# Reshaping an antibody's interface with a YCII-related protein

Our starting design was an antibody Fv that sat across a mostly helical face of its target, a YCII-related domain-containing protein from Harpellales.

The target: MIQQNPKYFYFIIHESTDPIHVARKPSVVDEHVAYLKTIKAESYLQSAAVIKNKDGDYIGAILLCRADSEHHAKSLIENDPFVKDGIWDINTLKVHEVLIMHI

The starting design: VH: QVQLQQSGAELVKPGASVKLSCKASGYSFTSYEIYWVKQRPGQGLEWIGEIFPRFDSTNFNEKFKSKATLTVDKSSSTAYMQLSSLTSEDSAVYYCTRGSFFDYWGQGTLVTVSA VL: DIQMTQSPASLSVSVGETVTITCRASENIKKMLAWYQQKQGKSPQLLVYAASNLADGVPSRFSGSGSGTQYSLKINSLQSEDFGSYYCQHQYKRPYTFGGGTKLEIK

Structure prediction before any mutation:
């Protein structure tokens, strides 16, 4: 049953600052991309953006998710292979419930 | 200073179970996986499995999936491995290690299975 | 499972010499390879991660190299404290397997 007013959440998460965590990216990236495609196909992930620093390095991500609750939305992010392998530092996660403006 | 402190040596009988502990300090316990590694005398190293403390999520080497149970206690920053149905093949030193590429190791726990 | 073939199994060398230990993976492991040193009676210690990065506190006489299926650990100007066993390991996909080890003995 589709809810009349679906809820949306913005997530901001940063990569681990420990080089040894980030060095695992090549072994995890395919799983990560497949996971994002899955939750996008299920209409949970609405958009994803990469955070860059001034030197052009990728240092994190911003995700917009549709979910039933904040708990559900957090579980989607926590199940990402990058979070499970420590490439994204879960302790940096910021979550905001948002209202989408159509302007 | 990252430190993994393991429990003391165990002398146990065949068929019994043993529960080994690995107390972590000096870092955010939930930010790194804990891995377990077996070393028999004169033999190499075998990866047993891992647990990510944040989620209690586990992965195992299939060889050890029915032998080992991995748990954590987040409040004490301690990881545990229980070995069941012990045989002489389980006599070894067992290590806990932290994180990607096993950057820190505990001192090891000797388990001796003898009749 | 990815098999790691490490050679030589043992090596006897003098202080000051240069040593190379090799490790071959049964498939491409995309540089997801670590090297460990284990001194007698001690736990292993990380030397090199992701094929070529030295772990913190490891002397610069150690270096790792390689890609694909072929990897090496090189020890320049060997010191007496370098004796012990050396192991490679991949962490590309589970299970994470180790090489058979190299025992480095100092004459």

All the structures and binding effects here were predicted by computation, and none was measured. HC and LC mark the binder's heavy and light chains, and numbering runs sequentially along each chain.

On one side, HC F101 and LC Y49 lay against target I20 and A23, while LC Q91 and Y96 hydrogen-bonded to target R24. On the other, HC F52, R54 and F55 covered target E78, V83, K84 and I90. HC E33 sat near target D85, and HC D103 near target D18.

Each trial was compared with the baseline, the best design up to that point.

## Trial 1: HC E33F

With HC E33F, the design was expected to be a weaker binder. The glutamate had faced a like charge in target D85, but the variant had no reliable placement on the target. Apparently, removing the acid was not enough.

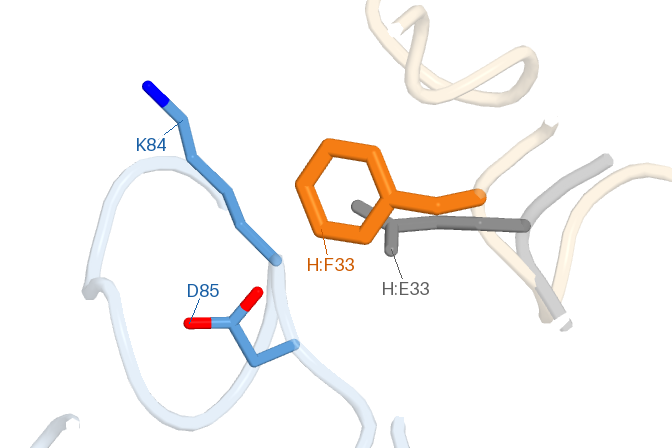
HC E33F beside target K84 and D85, with the old side chain gray, the new one orange and target residues blue. Each close-up shows one of several predicted models, with close polar atoms joined by dashes; the discussion ignores those that don't recur across predictions.

## Trial 2: HC R98N and HC S100Q

Together, HC R98N and S100Q were expected to make a weaker binder. The arginine had made no consistent contact, while the serine had rested against target I20 and R24. The variant's position was uncertain, and neither replacement could be singled out.

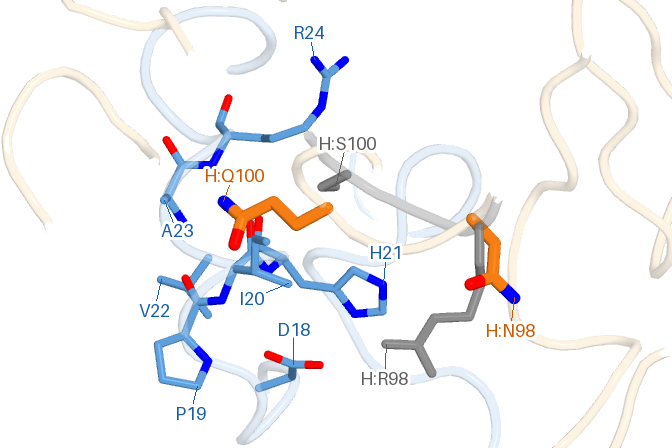
HC R98N and S100Q, overlaid on the baseline pose near target residues D18 through R24.

## Trial 3: HC F101Q and LC Y49E

HC F101Q with LC Y49E was also expected to be a weaker binder. Both rings had covered target I20 and A23. No dependable complex emerged, but polar side chains plausibly suited that hydrophobic patch poorly.

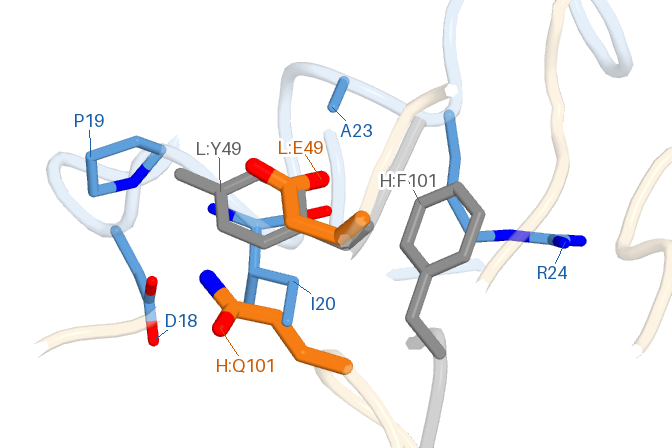
HC F101Q and LC Y49E, overlaid on the baseline pose near target I20, A23 and R24.

## Trial 4: HC E33K

From HC E33K, a stronger binder was expected. Where glutamate had put one negative charge near another, lysine formed a salt bridge with target D85, the likely source of the gain. HC F52 also reached target G86, and HC R98 paired with target D18. This design became the baseline.

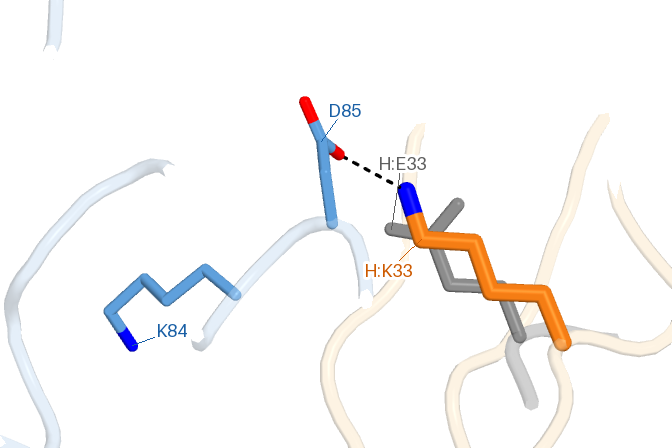
HC E33K beside target K84 and D85.

## Trial 5: HC Y32H and HC S100L

Combining HC Y32H and S100L was expected to give a much weaker binder. The tyrosine had hydrogen-bonded to target D18 and lain against it and H21, while the serine had touched target H21 and R24. Lost tyrosine contacts or crowding by leucine might have been responsible, though the variant could not be placed reliably.

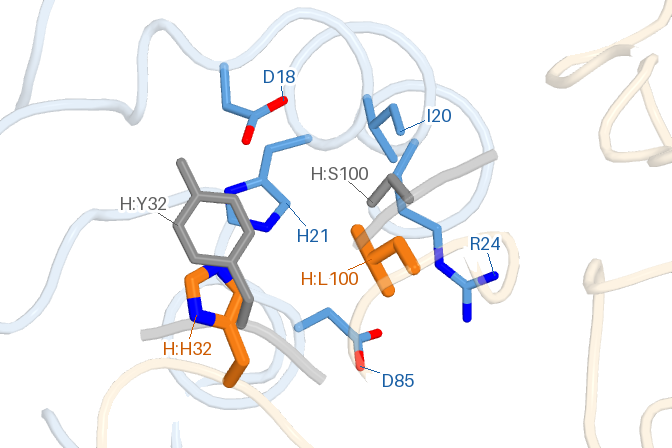
HC Y32H and S100L among target D18, I20, H21, R24 and D85.

## Trial 6: HC S31T and HC F55L

The design carrying HC S31T and F55L was expected to be a much stronger binder. Threonine kept serine's hydrogen bond to target N91. Leucine stayed against target E78 but touched N79 in place of V83. Nearby, HC Y32 moved its hydrogen bond from target D18 to H21, and HC K33 gained contact with target K84. The loops may have settled into a better fit, though neither replacement could take the credit alone. Both joined the baseline.

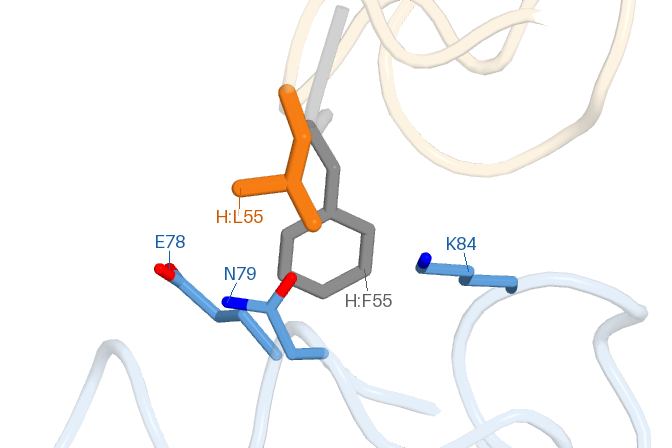
HC F55L near target E78, N79 and K84, with the earlier binder overlaid on the new pose.

## Trial 7: HC R98E

HC R98E was expected to be a far weaker binder. The arginine had only grazed target H21, and the variant found no convincing placement, so direct contacts did not explain the drop. Added negative charge in the neighborhood of target D18 was one possibility.

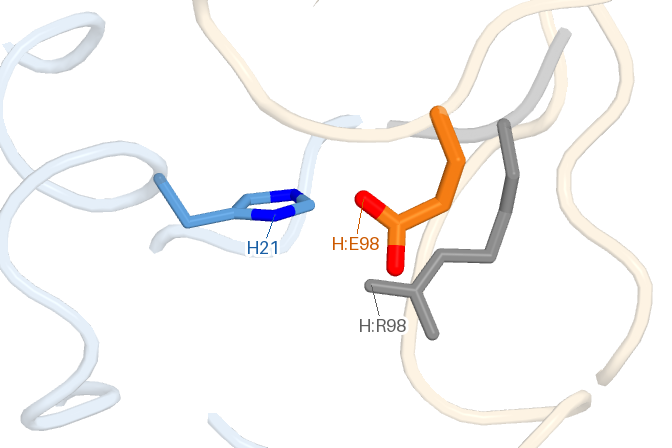
HC R98E beside target H21.

## Trial 8: HC R54H

For HC R54H, the expectation was a much weaker binder. Arginine had lain along target E78 and I90 and formed a salt bridge with E78. Histidine still touched that glutamate and hydrogen-bonded to it, but lost the bridge and the isoleucine contact. HC T31 also lost its bond to target N91. Both reach and charge seemed to matter.

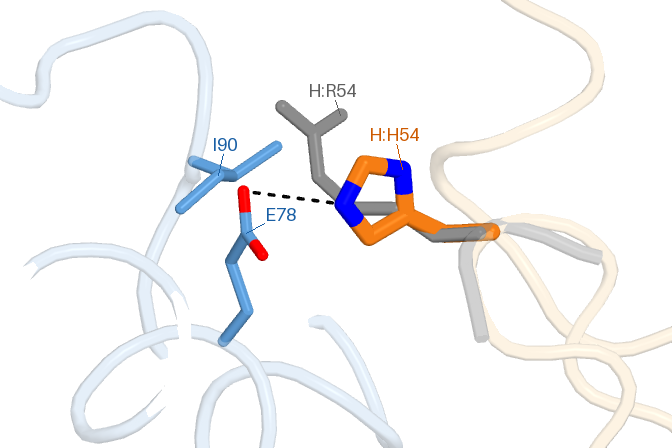
HC R54H beside target E78 and I90.

## Trial 9: HC L55M and LC Y49L

A far weaker binder was expected from HC L55M with LC Y49L. The original leucine had met target E78 and N79, and the tyrosine target I20 and A23. With two patches altered and no trustworthy complex, the cause stayed open.

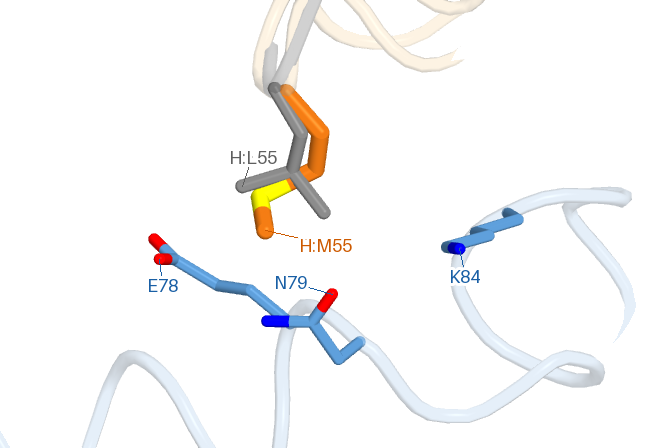
HC L55M, overlaid on the baseline pose near target E78, N79 and K84.

## Trial 10: LC Y49H and LC Y96S

LC Y49H and Y96S were expected to produce a much weaker binder. The first tyrosine had covered target I20 and A23, while the second only brushed target R24. Smaller side chains may have left gaps, but their contacts could not be established.

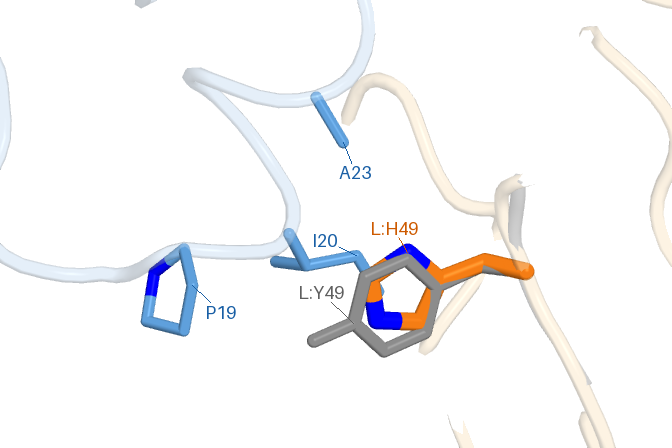
LC Y49H, overlaid on the baseline pose near target P19, I20 and A23.

## Trial 11: HC K33S

After HC K33S, the design was expected to be a far weaker binder. Serine lost the salt bridge to target D85 and scarcely reached target K84, and LC R94 lost its bridge to target E31. This suggested that lysine had done more than relieve repulsion.

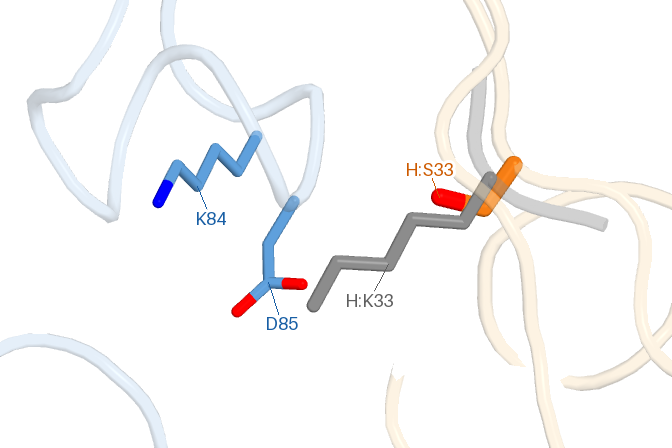
HC K33S beside target K84 and D85.

## Trial 12: HC D103Y

HC D103Y was expected to be a stronger binder. Aspartate had touched target I20 while sitting near the negative charge of target D18. Tyrosine kept the contact without the repulsion, and its ring probably suited isoleucine better. Hydrogen bonds also appeared from HC S100 to target H21 and from LC Y96 to target R24. The baseline took on this replacement.

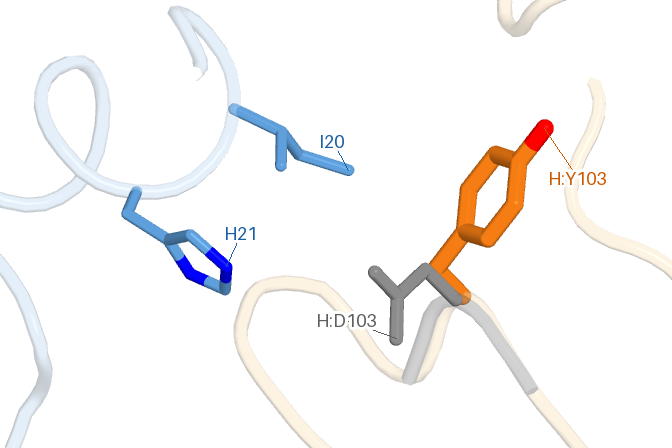
HC D103Y beside target I20 and H21.

## Trial 13: HC K33F

With HC K33F, a much weaker binder was expected. Phenylalanine still leaned on target K84 but could not form a salt bridge with target D85. Since the packing survived, charge looked like the lysine's key contribution.

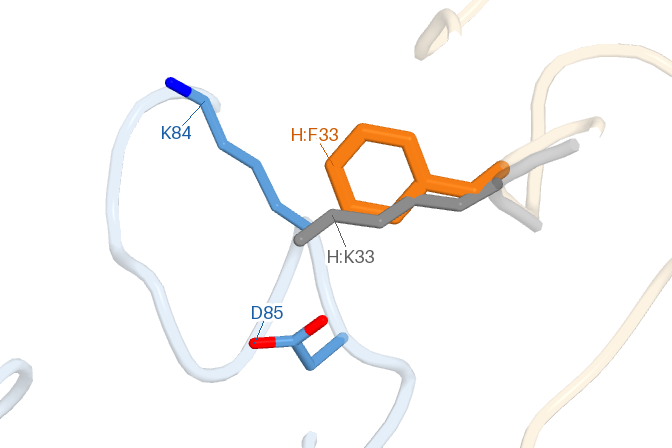
HC K33F beside target K84 and D85.

## Trial 14: HC F101Y

The replacement HC F101Y was expected to yield a weaker binder. Either ring met target I20, A23 and R24, so those contacts did not explain the result. The added hydroxyl may have shifted the loop, since HC S100 traded its target I20 contact and H21 hydrogen bond for a bond to the backbone of target D85.

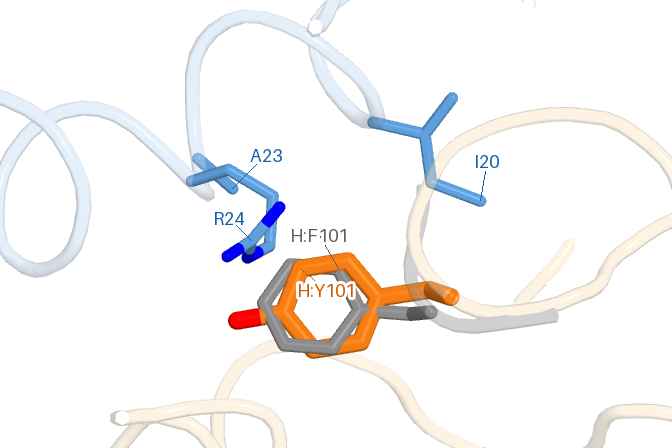
HC F101Y beside target I20, A23 and R24.

## Trial 15: HC F52L and HC L55P

Pairing HC F52L with L55P was expected to make a far weaker binder. The new leucine kept target K84 but lost V83, and proline made no lasting contact where its predecessor had met target E78 and N79. HC T31's bond to target N91 also disappeared. Thinner packing or a proline-distorted loop could have contributed.

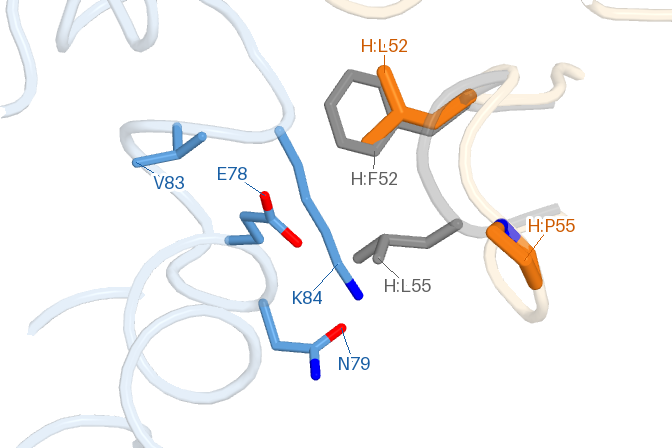
HC F52L and L55P near target E78, N79, V83 and K84.

## Trial 16: HC S100K

HC S100K was expected to be a much weaker binder. Lysine gained a salt bridge with target D85, but gave up serine's hydrogen bond to target H21 and contact with I20, and brought positive charge close to target R24. Those costs apparently outweighed the new bridge.

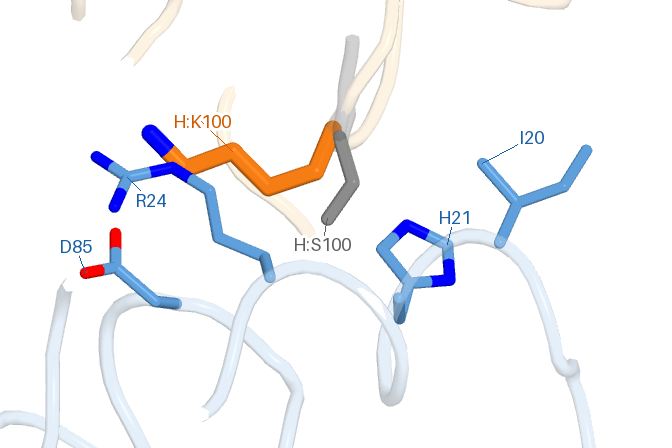
HC S100K among target I20, H21, R24 and D85.

## The design with HC S31T, E33K, F55L and D103Y

The best design came from trial 12 and carried these four replacements. It was expected to be a much stronger binder than the start, and its interface was predicted with confidence.

Its sequence: VH: QVQLQQSGAELVKPGASVKLSCKASGYSFTTYKIYWVKQRPGQGLEWIGEIFPRLDSTNFNEKFKSKATLTVDKSSSTAYMQLSSLTSEDSAVYYCTRGSFFYYWGQGTLVTVSA VL: DIQMTQSPASLSVSVGETVTITCRASENIKKMLAWYQQKQGKSPQLLVYAASNLADGVPSRFSGSGSGTQYSLKINSLQSEDFGSYYCQHQYKRPYTFGGGTKLEIK

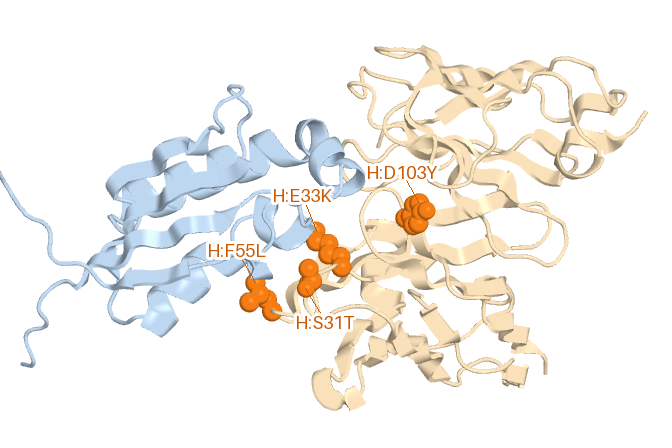
The whole final complex, with the target pale blue, the binder pale orange and side chains changed from the start as orange spheres.

So what did this target want? The predictions favored long, positive side chains facing its acids: HC K33 at target D85 and HC R54 at target E78. Around target I20 they favored uncharged aromatic rings, supplied by HC F101, HC Y103 and LC Y49, with small, polar HC S100 beside target H21. On evidence from paired replacements only, they also favored HC T31 bonding to target N91, with hydrophobic HC F52 and L55 along the target's E78 to K84 stretch.

They disfavored acids at HC 33, 98 and 103, larger side chains at HC 100, a hydroxyl on the HC 101 ring, and giving up either heavy-chain salt bridge.